Review of a minibinder against an Archaeoglobales DUF2299 protein

The target was a DUF2299 domain-containing protein from Archaeoglobales, and the sequence used may represent one domain of it. The site lay mostly across its beta strands, with neighbouring loops and helical residues at the margins.

Target sequence: MKDVVKSWLVEEGILKAEVPDENAEWHFLVEFPPNSKQMCDVIKLKHKDIVLVVSGIVLSDDHYKALHSLPEEKKRALIHRWKIDLLFRNAEFRMIPDAENVKQIEFQVPLYLEELTKSELMKALREVFKCKLYIIWSVNYEFEKRKDLDAMYL

Starting binder, 63 residues: MKSFAKRMTKEEYEKVLDKLSKIRSKKKQAINVSAIPDGDDDSYYVYIYAEKNDDGDILKELE

Predicted complex (target, then binder):
């Protein structure tokens, strides 16, 4: 299985590294899309017949402060919107440390070995990337006006 | 590419996130982070990747 998955990642030109990881049978670092500097982990868990596709988004300190400085009603509405929109995606998500104090959103797609194909792996990579883009675009949209004011104020 | 893979508690990871968030604001550096929960232990398996020739000390600050 390891050699097959590695060959798929090499064929697509997205394999960046094999990662030493005491909690994995094997672990690949993937750059998806190619040349994007967007990294994703592809991990075979030791105790489960699952390959996990994982990536996340960490808010910069500026974005964190901007989000958590919104009036409470606006902050709750935005976080709720994220939860609702992500609910209908195929990736699982987790807000860290929690929704009210969110600083990171982590995305995961579990792939069961019985059903693992190159097609399913590539779909999972794309799904995680799209979930990341959703948050990036939402954050940029919400705080674009504040960035413009900061850029004009030097 | 420099990498960091370590299991840590939720409290330890929240401190790491705070440091990474400030580094990203200051340097606009591409830093990639993944965290996988460790079931009932309230811990994470944390993976951090930074470009080489970045500030060299980023991953050391997390130790």

Every structure and binding outcome described here was computed, and none was measured. Each variant was made from the best design up to that point, called the parent, and compared with it.

The first variant combined K22L and Y49E. In the binder's first helix, K22 rested against target D61. In its third strand, Y49 lay against target V19, L29 and D41 and hydrogen-bonded to H27 and D41. The sequence containing both swaps was predicted to bind far more loosely, and no reliable bound arrangement emerged. Replacing an aromatic ring with a carboxylate beside target D41 probably cost packing and added repulsion, although K22L may have contributed.

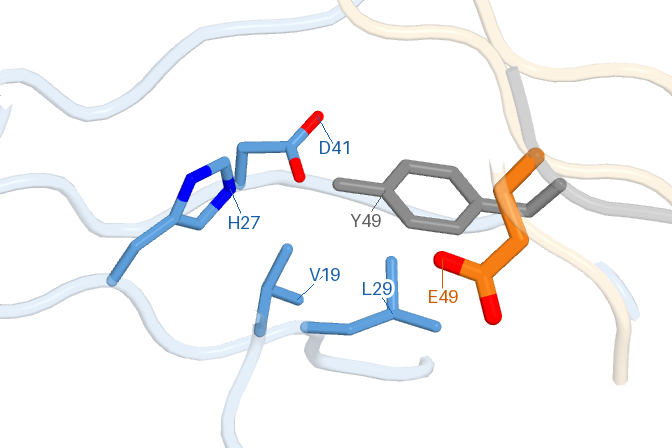
Y49E beside target V19, H27, L29 and D41, with the old side chain in gray, the new one in orange and target residues in blue. Throughout, dashed lines are the polar contacts of just the one model drawn; some don't hold up in repeat predictions, and the text doesn't count them.

S25Y changed a first-helix serine that hydrogen-bonded to the backbone of target D61 and D62. Under this swap, predicted affinity fell steeply, and the binder could not be placed with confidence. A small hydroxyl can sit close against backbone, and the much longer tyrosine probably could neither fit there nor make the same bonds.

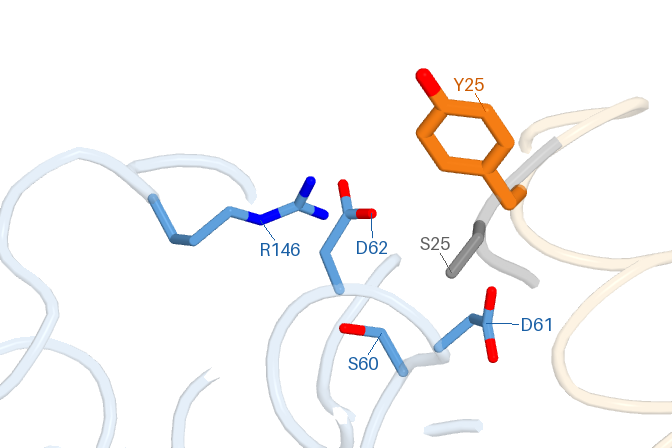
S25Y with target S60, D61, D62 and R146.

A30I and A35S came together. Binder A30, in a loop, only grazed target K37, while A35, in the second strand, made a backbone hydrogen bond to target E106. Next to the parent, this variant was predicted to bind better, and both swaps were carried forward. I30 lay against target K37 and Y153. S35 kept the bond to target E106 and added backbone and side-chain bonds to R94, and binder V33 gained a backbone bond to target Q104. Fuller loop packing and a better anchored strand were both plausible causes.

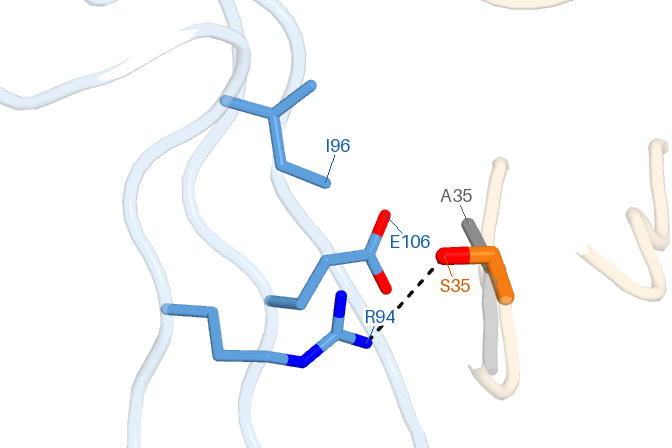
A35S with target R94, I96 and E106.

S34E altered a second-strand serine that hydrogen-bonded to target D41 and sat against V54 and S55. The predicted binding was greatly weakened relative to the parent, with no dependable model of the complex. Glutamate was probably too long for this close contact, and it brought a negative charge to where the hydroxyl had partnered an aspartate.

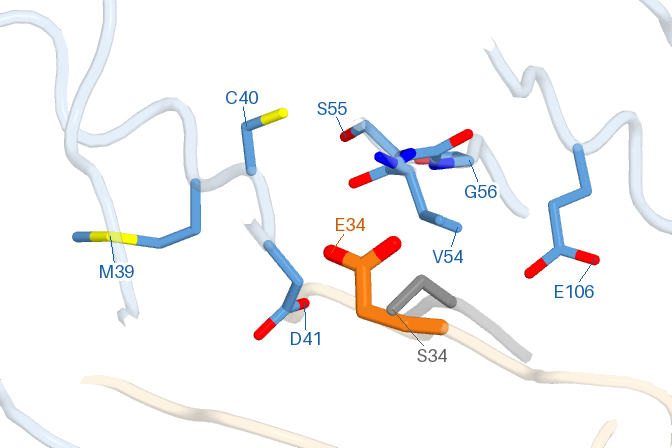
S34E among target residues including D41, V54, S55 and E106.

S3M and A5V both fell in the binder's first strand. S3 had no consistent contact, and A5 only brushed target P20. The sequence containing the pair was predicted to bind more tightly and became the parent. M3 lightly touched target A17, V19 and L29, and V5 did the same with V19 and P20. Farther away, binder L17 regained a contact with target V58. More nonpolar surface near this hydrophobic patch may have helped, but such faint contacts explained the gain only in part.

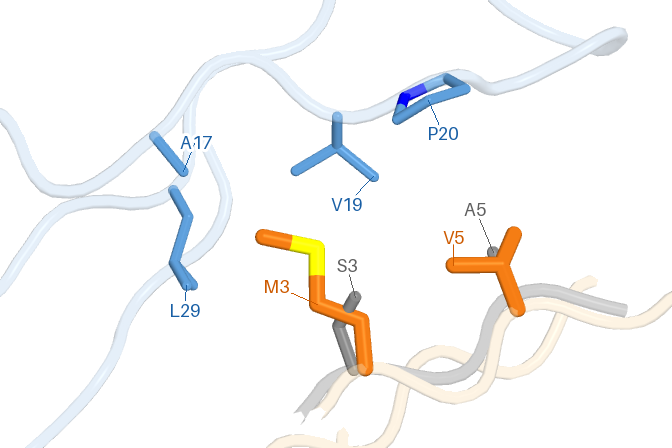
S3M and A5V with target A17, V19, P20 and L29.

The next variant paired M3F with Y44V. Binder M3 had its light contacts with target A17, V19 and L29, and Y44, in the third strand, just reached target R94. Under these swaps, predicted affinity hardly moved, and the parent was kept. F3 settled against target A17, V19 and P20, whereas V44 had no lasting contact and binder L17 lost target V58 and K103. Gains and losses may have cancelled, or neither swap mattered much.

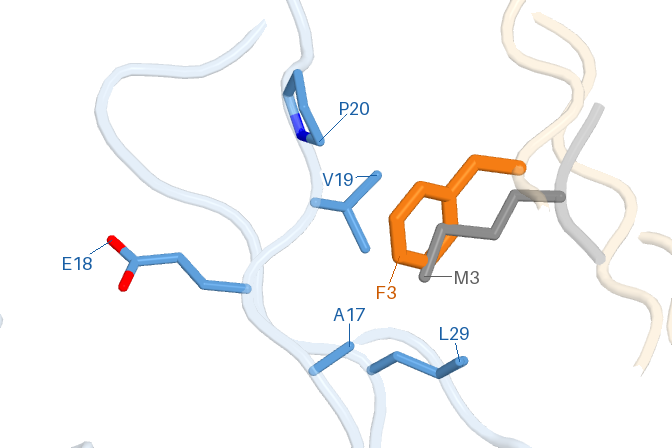
M3F with target A17, E18, V19, P20 and L29.

K60E reversed a charge in the binder's second helix, where the lysine had no regular contact with the target. Next to the parent, the variant was predicted to bind about equally well, and it was not adopted. E60 also stayed clear of the target, which probably explained why its charge mattered so little.

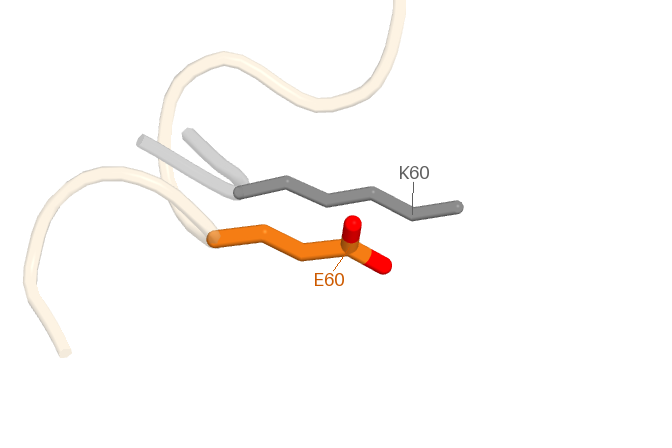
K60E, with no target residue near enough to be drawn.

K10W and Y13S changed the first helix. Binder K10 skimmed target P97, while Y13 leaned on target I96 and hydrogen-bonded to Q104. Binding was computed to be much weaker than the parent's. W10 covered target I96 and P97, but S13 made no persistent contact, and binder V33 lost its backbone bond to target Q104. Removing the tyrosine may have loosened this part of the interface, or the bulky tryptophan may have displaced the helix.

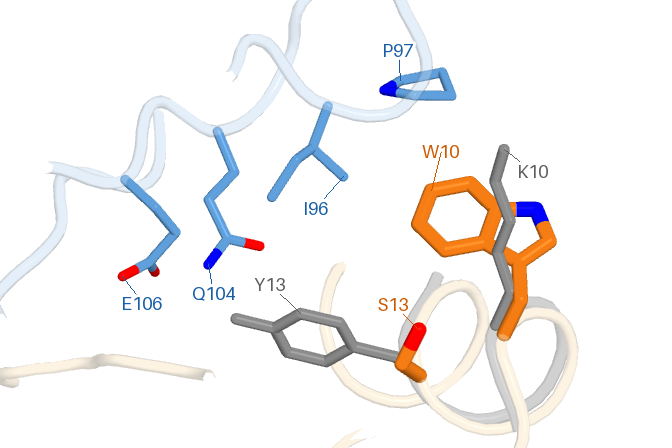
K10W and Y13S with target I96, P97, Q104 and E106.

K10G was then combined with L17F in the same helix. Binder K10 had only its glancing contact with target P97, whereas L17 nestled among target V58, K103 and Q104. The sequence containing these swaps was predicted to bind more loosely. G10 was out of contact, and F17 kept the leucine's partners, but binder Y13 and E14 lost their packing against target I96 and P97, respectively. A larger ring could have shifted the helix, and glycine could have made it less stable.

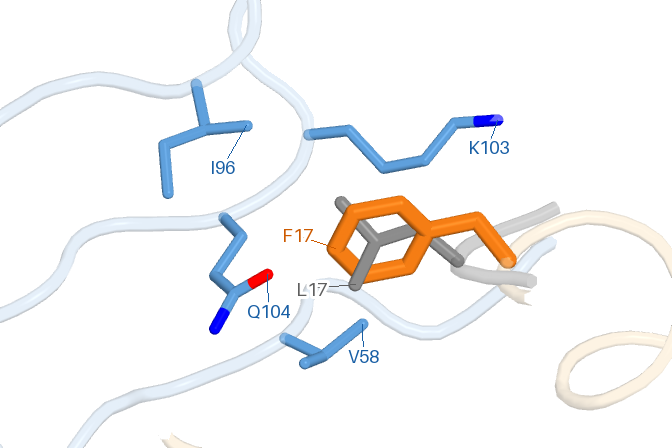
L17F with target V58, I96, K103 and Q104.

I30T and S35N revisited two earlier positions. Binder I30 lay against target K37 and Y153, and S35 hydrogen-bonded to target R94 and E106. Under this pair, modelled affinity stayed about level, and the parent remained. T30 kept only a trace of contact with target K37, while N35 preserved the serine's bonds and added one to target Q104. Either the isoleucine's packing was dispensable or the asparagine made up for its loss.

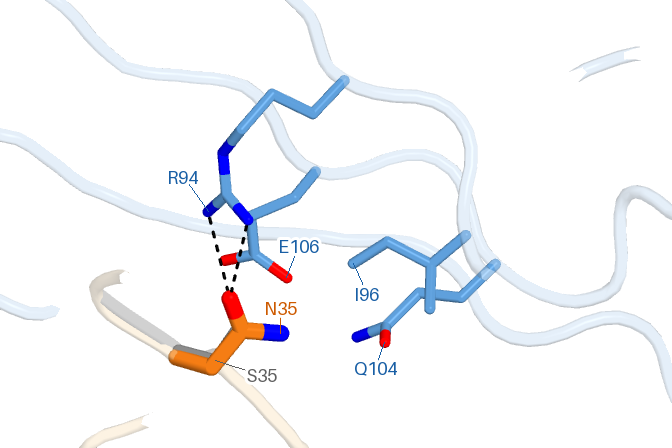
S35N with target R94, I96, Q104 and E106.

Y47L replaced a third-strand tyrosine that hydrogen-bonded to target D21 and pressed against D21, H27 and I43. Next to the parent, this variant was predicted to bind far worse, and its position on the target was uncertain. Hydrophobic character alone appeared insufficient, since leucine lacks the flat ring, the reach and the hydroxyl that suited this partly polar surface.

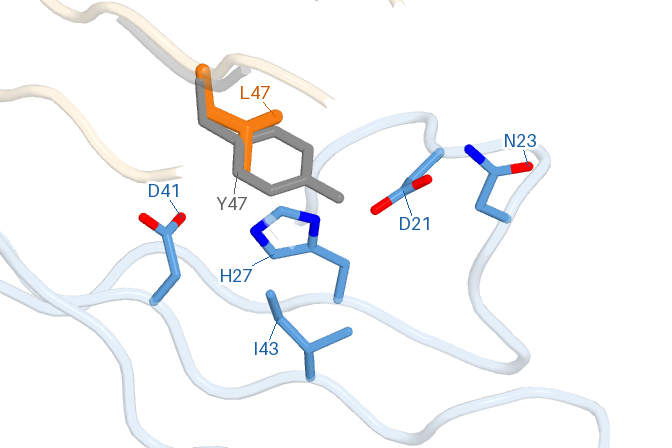
Y47L with target D21, N23, H27, D41 and I43.

R24M changed a first-helix arginine that touched target S60 and L154 and hydrogen-bonded to the L154 backbone. The binding prediction improved relative to the parent, and the swap was carried forward. M24 lay against target V58 and S60, and binder S21 gained a hydrogen bond to the backbone of target D61. A flexible, uncharged side chain probably suited the valine better and may have let the helix seat more closely.

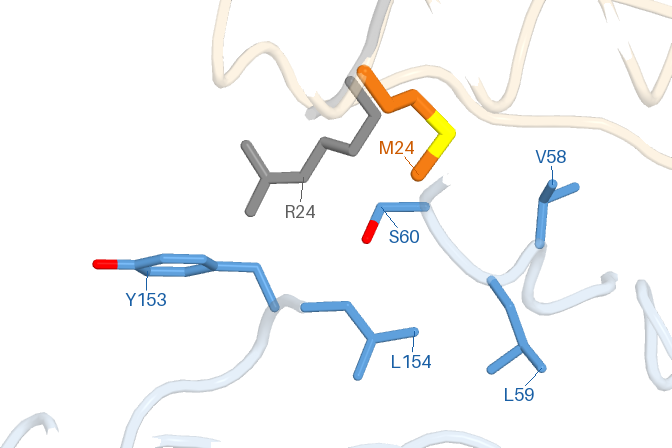
R24M with target V58, L59, S60, Y153 and L154.

Y13F and M24Q were made on that new parent. Binder Y13 touched target I96 and hydrogen-bonded to Q104, and M24 touched target V58 and S60. The sequence containing both was expected to bind more loosely. F13 retained the contact with target I96 but had no hydroxyl for Q104. Q24 still touched target S60, but traded packing on V58 for hydrogen bonds to the V58 and L154 backbone. The missing hydroxyl, the lost nonpolar contact or both could have been responsible.

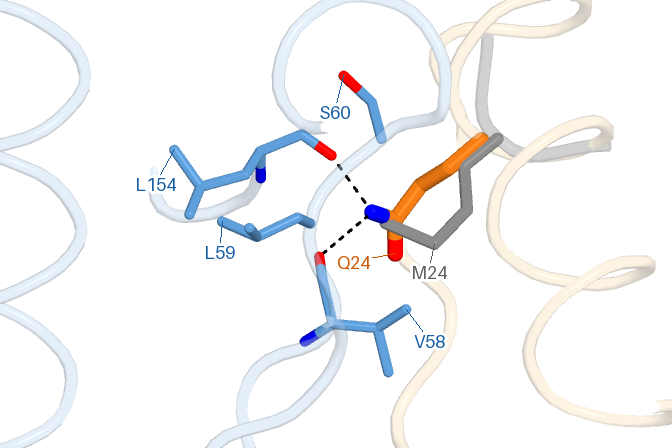
M24Q with target V58, L59, S60 and L154.

P37D came with Y47R. Binder P37, in the second strand, rested on target R94, and Y47 engaged target D21, H27 and I43. Under these swaps, computed affinity dropped sharply. D37 scarcely reached target R94 despite their opposite charges. R47 kept target H27 and I43 and formed a salt bridge with D41, but lost D21. Binder V33 also lost its backbone pairing with target G56. The result fitted a need for tyrosine at binder position 47, though replacing the proline may also have disturbed the strand.

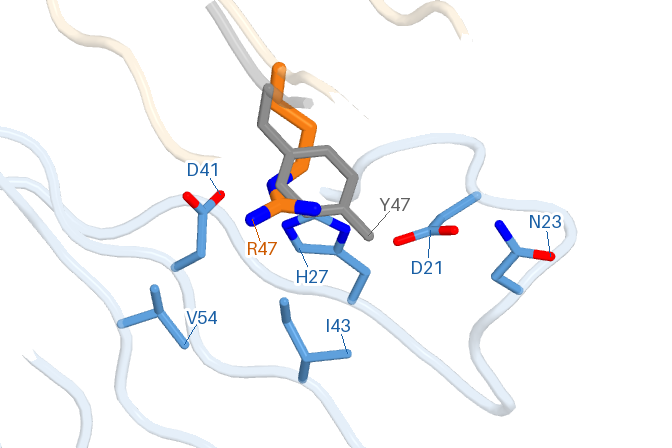
Y47R with target D21, N23, H27, D41, I43 and V54.

R7K and K10S changed a first-strand arginine with no stable target contact and the helix lysine that skimmed target P97. Next to the parent, the variant was predicted to bind about equally well, and neither swap was kept. Neither new residue held a contact, suggesting that these positions contributed little directly.

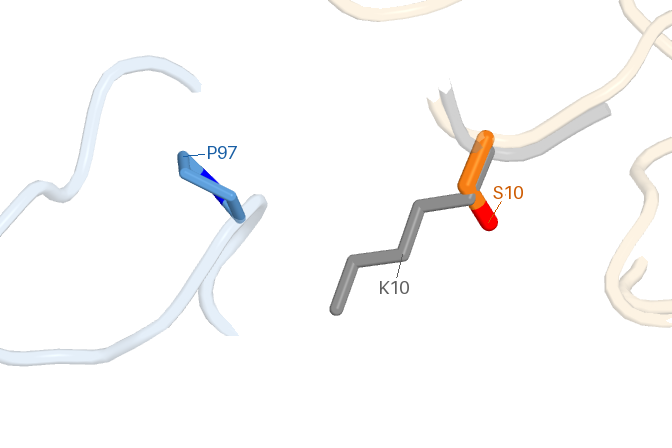
K10S with target P97.

S21G was paired with G39E. Binder S21, in the first helix, hydrogen-bonded to the backbone of target L59, S60 and D61 and touched K103, while G39 sat in a loop without a target partner. Predicted binding was essentially unchanged, so the parent stood. G21 retained only the backbone-to-backbone bond with target D61, and E39 found no partner. The serine's side-chain bonds were apparently less important than they looked.

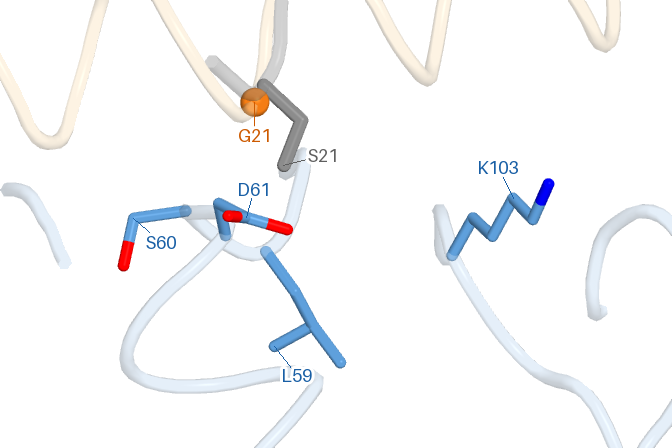
S21G with target L59, S60, D61 and K103.

E14V and Y44F altered a first-helix glutamate that lay against target P97 and the tyrosine that just reached target R94. The sequence containing them was predicted to bind about as tightly as the parent, which was retained. V14 and F44 kept those same contacts, so neither the charge nor the hydroxyl seemed necessary.

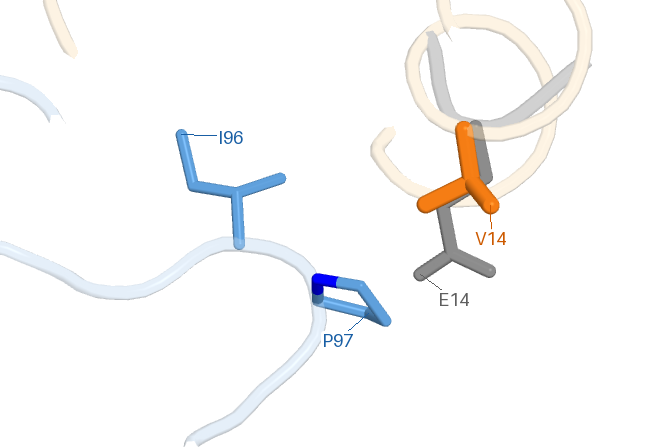
E14V with target I96 and P97.

E14I was combined with Y45F. Binder E14 touched target P97, and Y45, in the third strand, touched target N23. Under these swaps, predicted affinity again stayed about the same, and the parent was kept. I14 still met target P97, and F45 lay against target E22 and N23. Both positions appeared to supply simple packing that more than one side chain could provide.

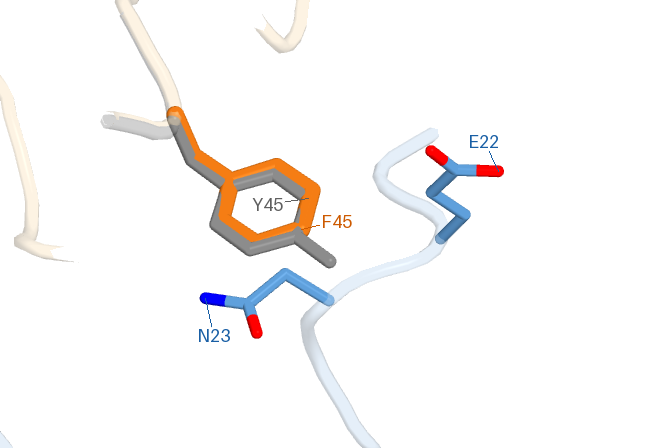
Y45F with target E22 and N23.

The best design overall was the R24M variant, which carried S3M, A5V, R24M, A30I and A35S. It was predicted to bind far better than the starting binder, and its interface was modelled with confidence.

Final binder: MKMFVKRMTKEEYEKVLDKLSKIMSKKKQIINVSSIPDGDDDSYYVYIYAEKNDDGDILKELE

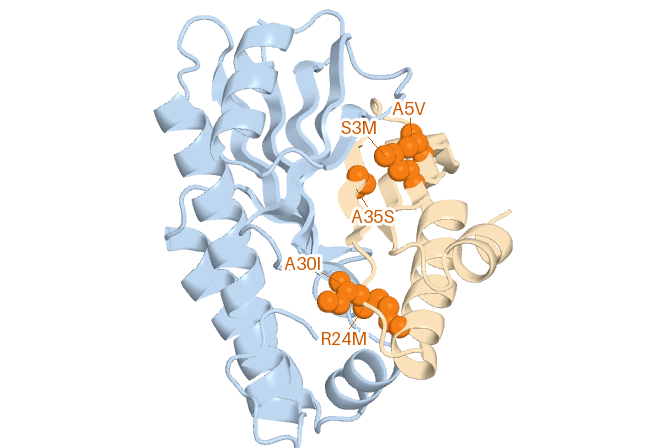
The whole final complex, with the target in pale blue, the binder in pale orange and the side chains that differ from the start as orange spheres.

The predictions favored a binder whose second and third strands met the target's sheet with small polar residues and tyrosines. Binder Y47 offered a ring and a hydroxyl to target D21, H27 and I43, and binder S34 offered a compact hydrogen-bond partner to target D41. Single swaps supported both. Binder Y49, beside target H27 and D41, and Y13, beside target I96 and Q104, also looked important, although they were changed only in pairs. In the first helix, the predictions favored a small hydroxyl at position 25 against the target backbone and methionine at 24 against target V58. More tentatively, they favored leucine at binder position 17, serine or asparagine at 35 near target R94, and nonpolar residues at 3 and 5. Isoleucine at 30 may have helped, while binder positions 7, 14, 21, 39, 44, 45 and 60 tolerated the swaps tried.

The changes to avoid, on these predictions, were acidic side chains facing target D41, bulk at binder position 25, and replacement of the tyrosines at 13, 47 and 49. A new salt bridge or hydrogen bond was not in itself a sign of better predicted binding, particularly when it came at the expense of existing packing.